# Editing a nanobody against a Colossusvirus EFTs/EF1B dimerisation domain protein

The target is the translation elongation factor EFTs/EF1B dimerisation domain-containing protein from Colossusvirus.

Target sequence: MSVGRISTYTHSDKITPNKGAAVVKVTCQTDFAAKTDEFIAFADKVAKFSFASLVVAGDISGWKQVIESFPDLEEERQALSKTLKETVTVEDIVILTL

Starting nanobody, numbered sequentially: QVQLVESGGGLVQPGGSLRLSCAASGSISRYRLMGWYRQAPGKQRELVAHILDDVITDYADSVKGRFTISRDNAKNTVYLQMNSLKPEDTAVYYCNEKVYVGGRRIRVRGTVEESWGQGTQVTVSS

In silico complex, binder last:
Amino acid sequence: MSVGRISTYTHSDKITPNKGAAVVKVTCQTDFAAKTDEFIAFADKVAKFSFASLVVAGDISGWKQVIESFPDLEEERQALSKTLKETVTVEDIVILTL
Amino acid sequence: QVQLVESGGGLVQPGGSLRLSCAASGSISRYRLMGWYRQAPGKQRELVAHILDDVITDYADSVKGRFTISRDNAKNTVYLQMNSLKPEDTAVYYCNEKVYVGGRRIRVRGTVEESWGQGTQVTVSS
């Protein structure tokens, strides 16, 4: 059983509401870490920028492609892991588009 | 293909401001990422800022707090407001557009069509 957070992002623009979505699984080791504001904010940011990275690259096979588009996210993951003294991992990314 | 027309470059003193514009022509797309890259002499082209539709923005660390990207959907135009300019911002600035045409299934590769403008020179010197 994994400890962490499932975060979601729903993408809308002024013309088309709810036109896409991203769901991401971000894990760590303790429930305490998963409930911190920092972990939650990171997981929510991963959902949002995973959706954006699809438009940058045309493909999402995992975290490696997201950080090719947005390298600062890997720095943020590593900094969060250091602050929490836990391994923070982006395990899976699922994206739907209309 | 989308045609991208940049304007607004020029010569400015350090601490000054410029506003770049990029007008796009072409068909409406469901997912459109527009932005600005820059290239100084002898350096590789680097991302400055981009915006997905009118919602998700991202900035290079070197310009955060000084530059703002925005989009006017009525004019199909993206803007880069550049404040507190430094000599290090001197470069040719290129407008870029990526248009995603999605796959029909989760994790199925879509197509991204990319277009570039011809560039506009920004020079910051005293």

All structures and binding effects here are predictions from computer models, not measurements.

## D54S and Y100W

Following D54S and Y100W, predicted binding is sharply reduced. The binder's Asp54, in CDR2, forms a salt bridge with target Lys14, while its CDR3 Tyr100 rests against target Leu54, Val55 and Gly58. The candidate has no reliable modelled pose. Serine gives up the charge and tryptophan may be too bulky, but either edit could be responsible.

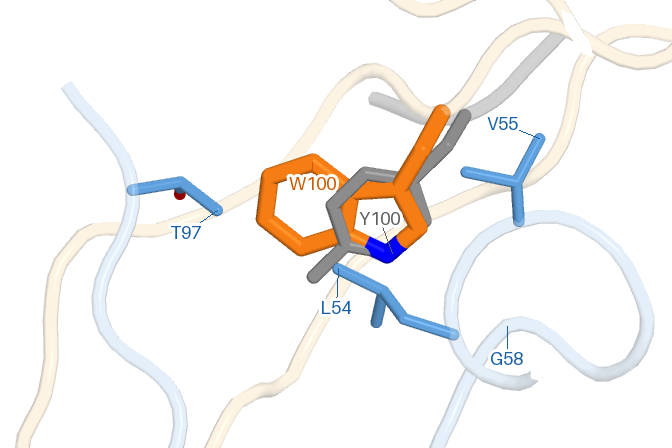
Y100W near target Leu54, Val55, Gly58 and Thr97, with the old side chain gray, the new one orange and target residues blue. Throughout, dashed lines are the polar contacts of just the one model drawn; only those that persist from model to model count as bonds in the text.

## T57I

Binding after T57I is predicted to be stronger. In CDR2, threonine only grazes target Phe49, whereas isoleucine packs against Phe49, Ala52 and Phe70. A larger, fully nonpolar side chain likely suits this greasy patch. The binder's neighboring Ile56 trades its packing on target Tyr9 and Lys48 for a backbone hydrogen bond to Lys48. This candidate becomes the working design.

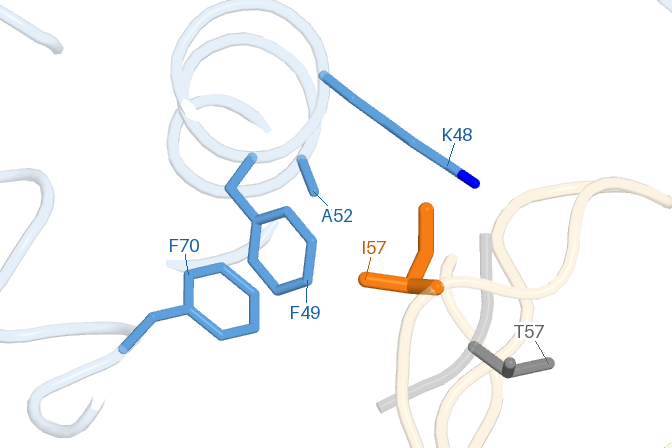
T57I beside target Lys48, Phe49, Ala52 and Phe70.

## S29A

Introduced into this binder, S29A is a predicted setback. Neither side chain at this CDR1 position keeps steady contact with the target, so local contacts don't explain it. Farther away, the binder's Ile56 loses its hydrogen bond and Ile57 leaves target Phe49. Ser29 stays.

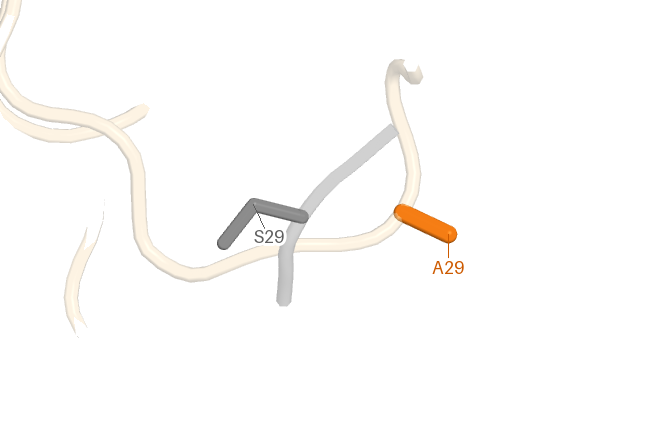
S29A, with no target residue close enough to draw.

## L33M and G103E

The L33M and G103E variant is predicted to bind far less strongly. The binder's Leu33, in CDR1, packs on target Val55, while flexible methionine only brushes Ala52, Val55 and Val56. In CDR3, Gly103 hydrogen-bonds through its backbone to target Thr97, and glutamate holds no steady contact. The binder's Ile56 also loses its hydrogen bond, and Ile57 some packing. The blame can't be divided, and both edits are dropped.

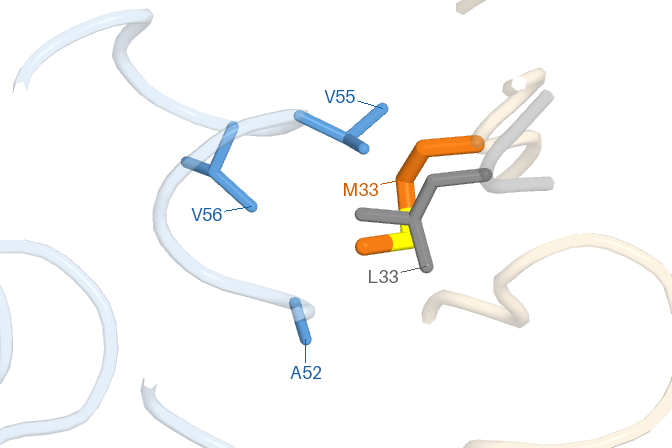
L33M next to target Ala52, Val55 and Val56.

## D54E and Y100D

Following D54E and Y100D, modelled binding falls steeply, and no dependable pose emerges. The binder's Asp54 by now only skims the target loop from Ser12 to Lys14, and glutamate keeps its charge. The likelier culprit is Y100D, which replaces the ring lying on target Leu54, Val55 and Gly58 with a short, charged group. Neither edit is kept.

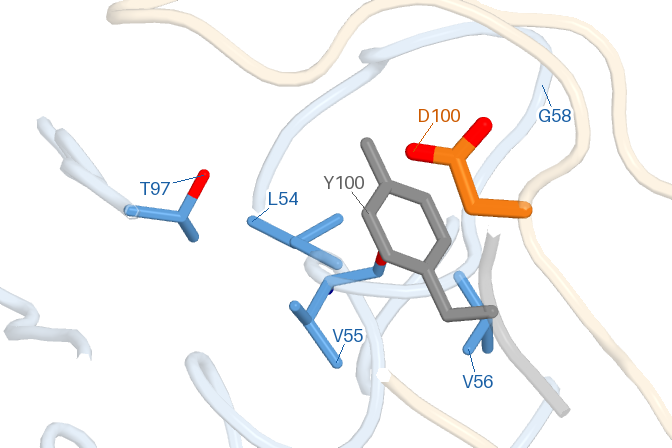
Y100D near target Leu54, Val55, Val56, Gly58 and Thr97.

## Y31I

Binding after Y31I is expected to be weaker. The binder's Tyr31, in CDR1, packs against target His11, Lys19, Phe51 and Thr97, and hydrogen-bonds to the backbones of Lys19 and Leu98. Isoleucine retains only the Phe51 and Thr97 packing, apparently lacking the reach and the hydroxyl to do the rest. Tyrosine remains.

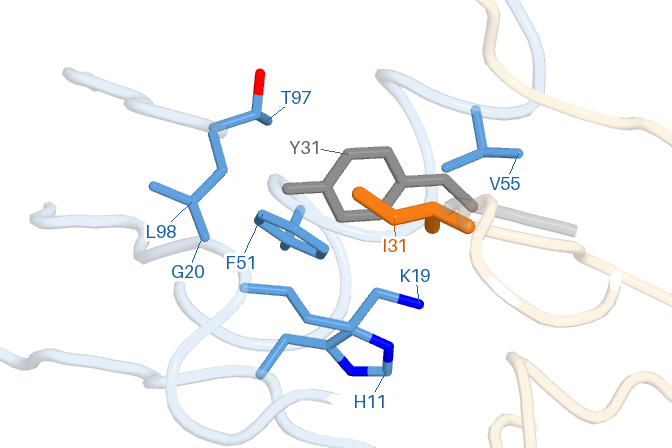
Y31I among target His11, Lys19, Phe51, Thr97 and Leu98.

## Y31T and I57R

Introduced together, Y31T and I57R are a major predicted setback, leaving no trustworthy pose. Threonine is probably too short to replace the binder's Tyr31, and arginine brings a charge to where Ile57 meets the target's nonpolar Phe49, Ala52 and Phe70. Either could hurt, and both are discarded.

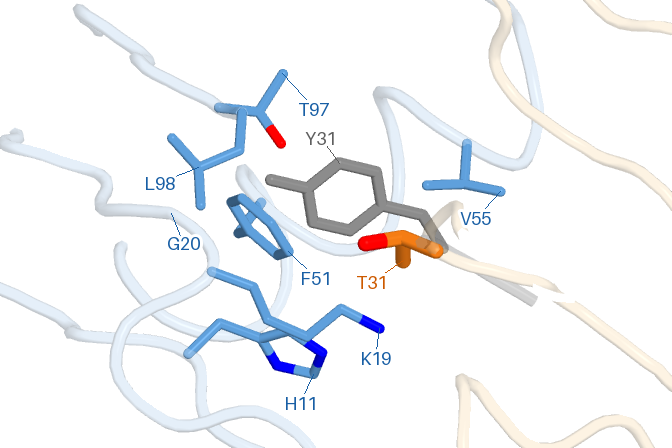
Y31T among target His11, Lys19, Phe51, Thr97 and Leu98.

## I106R

The I106R variant is predicted to bind less strongly. The binder's Ile106, in CDR3, lies against target Val94 and Leu96, while arginine finds no steady partner. The binder's Ile56 again loses its hydrogen bond, and Ile57 its contact with target Phe49. A long, charged side chain here may unsettle the wider fit. The working design is unchanged.

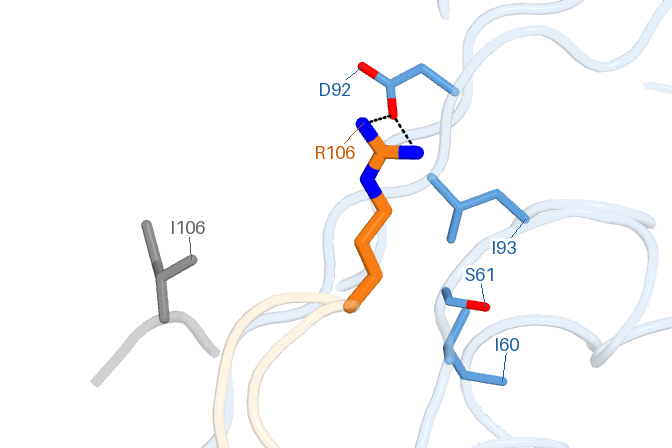
I106R near target Ile60, Ser61, Asp92 and Ile93, with the old binder laid onto the new pose.

## D53K

Following D53K, predicted binding is greatly reduced, with no convincing pose. The binder's Asp53, in CDR2, hydrogen-bonds to and packs on target His11 and forms a salt bridge with Lys19. Target Asp13 is also close, so reversing the charge could relieve some repulsion. The pairing with His11 and Lys19 seems to matter more, and aspartate stays.

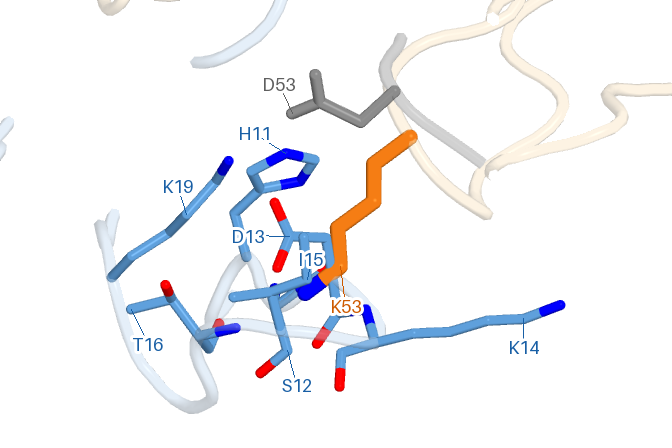
D53K near target His11, Asp13, Lys14 and Lys19, with the variant laid onto the earlier design's pose.

## Y31E

Binding after Y31E is predicted to be much weaker, and the model finds no settled pose. Glutamate might in principle pair with target Lys19, but it removes the binder's aromatic ring and puts a charge near target Phe51. As with isoleucine, supplying only part of tyrosine's chemistry appears insufficient. The edit is dropped.

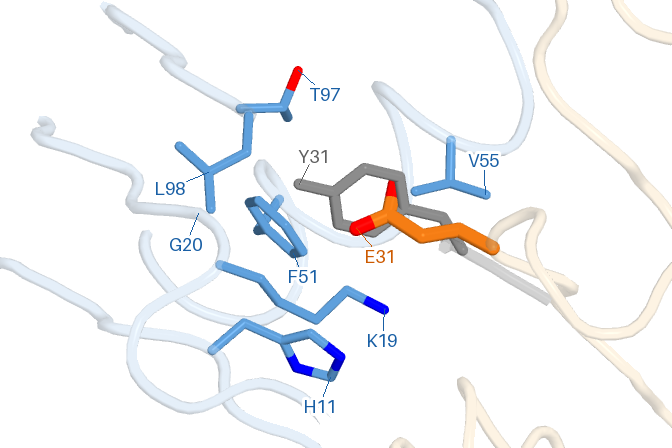
Y31E among target His11, Lys19, Phe51, Thr97 and Leu98.

## D54W and R107H

Introduced into this binder, D54W and R107H are about neutral for predicted binding. Tryptophan packs on target Asp13 and Lys14, which aspartate only skims. In CDR3, histidine gives up Arg107's salt bridge to target Asp92. The effects may cancel, or both may be small. This tolerance at binder position 54 hints that replacing Tyr100 drove the earlier paired losses. Neither edit is carried forward.

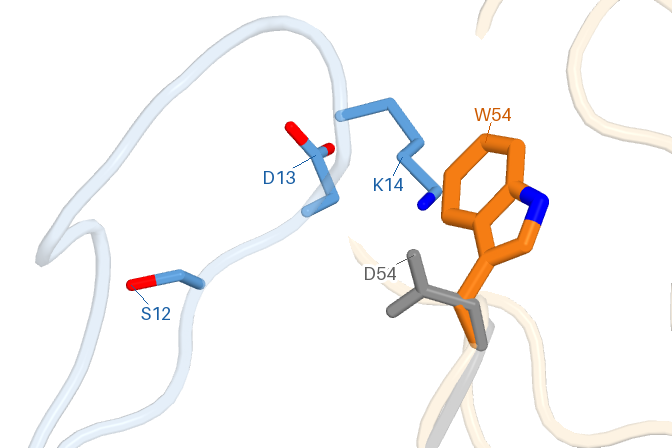
D54W beside target Ser12, Asp13 and Lys14.

## R107G and V112I

The R107G and V112I variant is expected to bind much less strongly, and its pose is unresolved. The binder's Arg107 pairs with target Asp92, and Val112 touches target Ala57. The previous candidate loses that salt bridge without net harm, so glycine may instead loosen CDR3, or isoleucine may crowd Ala57. Both edits are set aside.

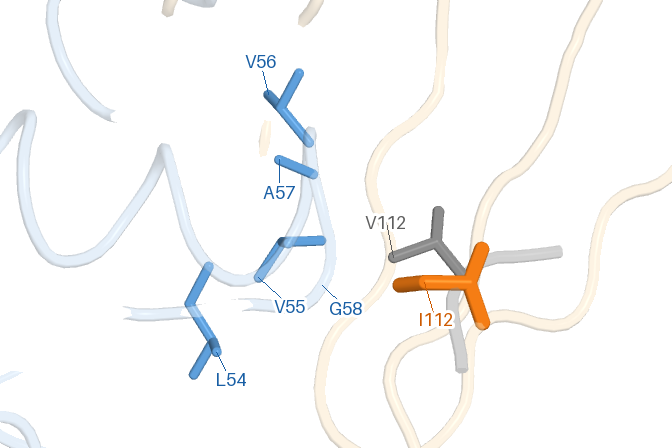
V112I near the target stretch from Leu54 to Gly58, including Ala57.

## R30S

Following R30S, predicted binding is enhanced. The binder's Arg30, in CDR1, packs on target Leu98 and hydrogen-bonds to its backbone. Serine gives up those contacts but keeps the hydrogen bond from its own backbone to target Lys19. No new contact explains the gain, though removing a flexible positive side chain near Lys19 may help. R30S joins the working design.

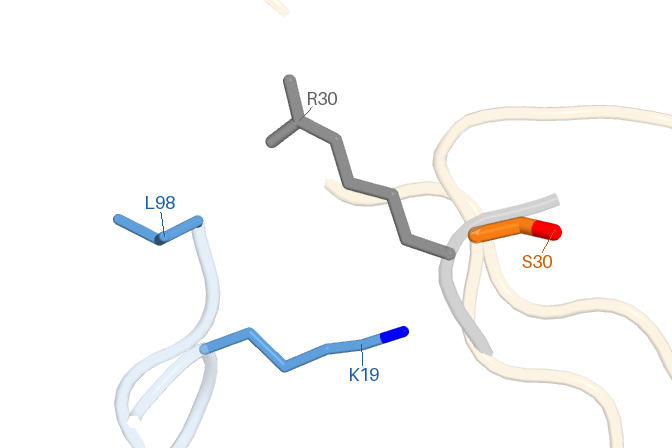
R30S beside target Lys19 and Leu98.

## V101Y and I106G

Binding after V101Y and I106G is computed to be stronger. Neither CDR3 position has a steady target contact before or after, since the binder's Ile106 has already lost its packing in the working design. However, the binder's Val108 now settles against target Leu54 and Ile95. The edits may reshape the loop, with glycine allowing a turn that isoleucine or arginine would resist, but neither can be credited alone. Both are carried forward.

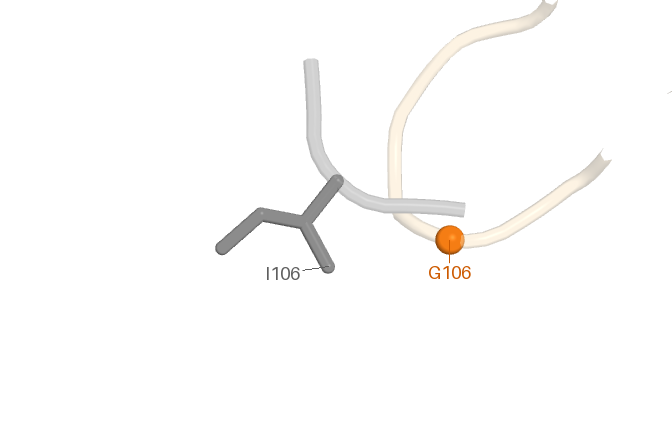
I106G, with no target residue within drawing range.

## V55I

Introduced into this binder, V55I is roughly neutral for predicted binding. Valine and isoleucine at this CDR2 position both pack on target His11, and the extra carbon finds no new partner. The working design keeps valine.

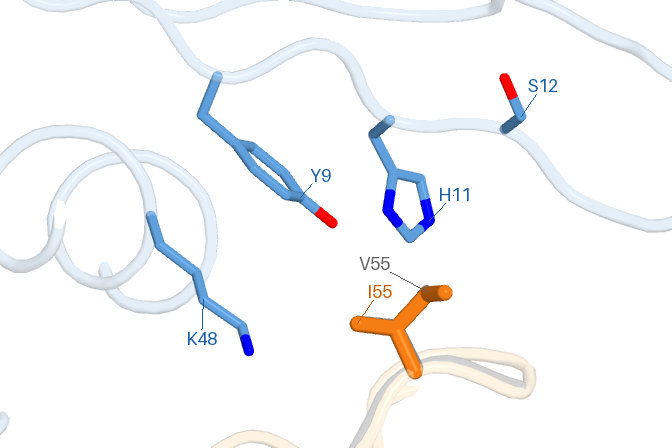
V55I near target Tyr9, His11, Ser12 and Lys48.

## D58Y

The D58Y variant is predicted to bind far less strongly. The binder's Asp58, in CDR2, touches target Phe49. Tyrosine keeps that contact, adds Phe70 and hydrogen-bonds to target Asp72. Elsewhere, though, the binder's Ile56 loses its hydrogen bond, Asp53 its packing on target His11, and Leu33 its packing on target Val55. The ring may win its local contacts by shifting the rest of the interface. Asp58 stays.

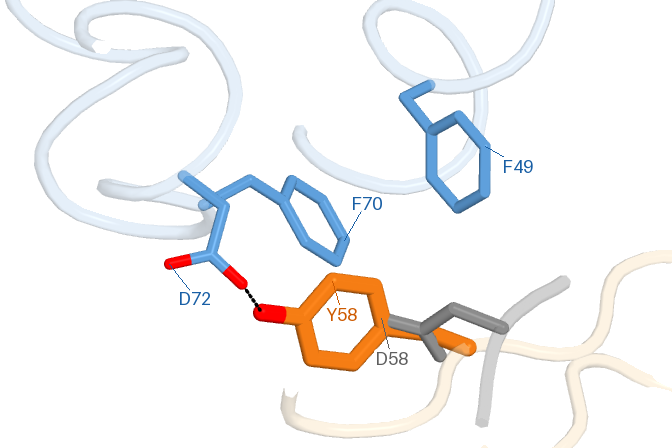
D58Y beside target Phe49, Phe70 and Asp72.

## The final design

The best design overall carries R30S, T57I, V101Y and I106G. It has a confidently modelled interface and is predicted to bind far better than the starting nanobody.

Final sequence: QVQLVESGGGLVQPGGSLRLSCAASGSISSYRLMGWYRQAPGKQRELVAHILDDVIIDYADSVKGRFTISRDNAKNTVYLQMNSLKPEDTAVYYCNEKVYYGGRRGRVRGTVEESWGQGTQVTVSS

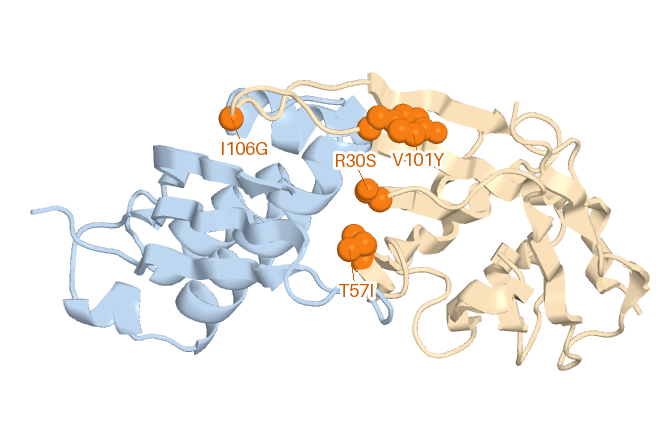
The final complex, with the target pale blue, the binder pale orange and side chains that differ from the start as orange spheres.

## What this target wants

Around target His11 and Lys19, the predictions favor tyrosine at binder position 31, offering both a ring and a hydroxyl, and aspartate at 53. A small serine beats arginine at 30.

Along the target helix, they favor nonpolar packing: the binder's Ile57 on Phe49, Ala52 and nearby Phe70, and its Leu33 and Leu52 on Val55. The backbone hydrogen bond from binder Ile56 to target Lys48 tends to accompany the better candidates.

In CDR3, the favored arrangement keeps Tyr100 on the end of that helix, Val108 on target Leu54 and Ile95, Arg109 paired with target Asp59, and Gly110 bonded backbone to backbone with target Gly58. Tyr101 and Gly106 are supported only as a pair.

The predictions argue against replacing binder Tyr31, reversing the charge at 53, and introducing alanine at 29, tyrosine at 58 or arginine at 106. Replacing Tyr100 also looks risky, though it is only tested alongside other edits. Above all, they favor side chains that preserve the whole fit over those that merely add local contacts.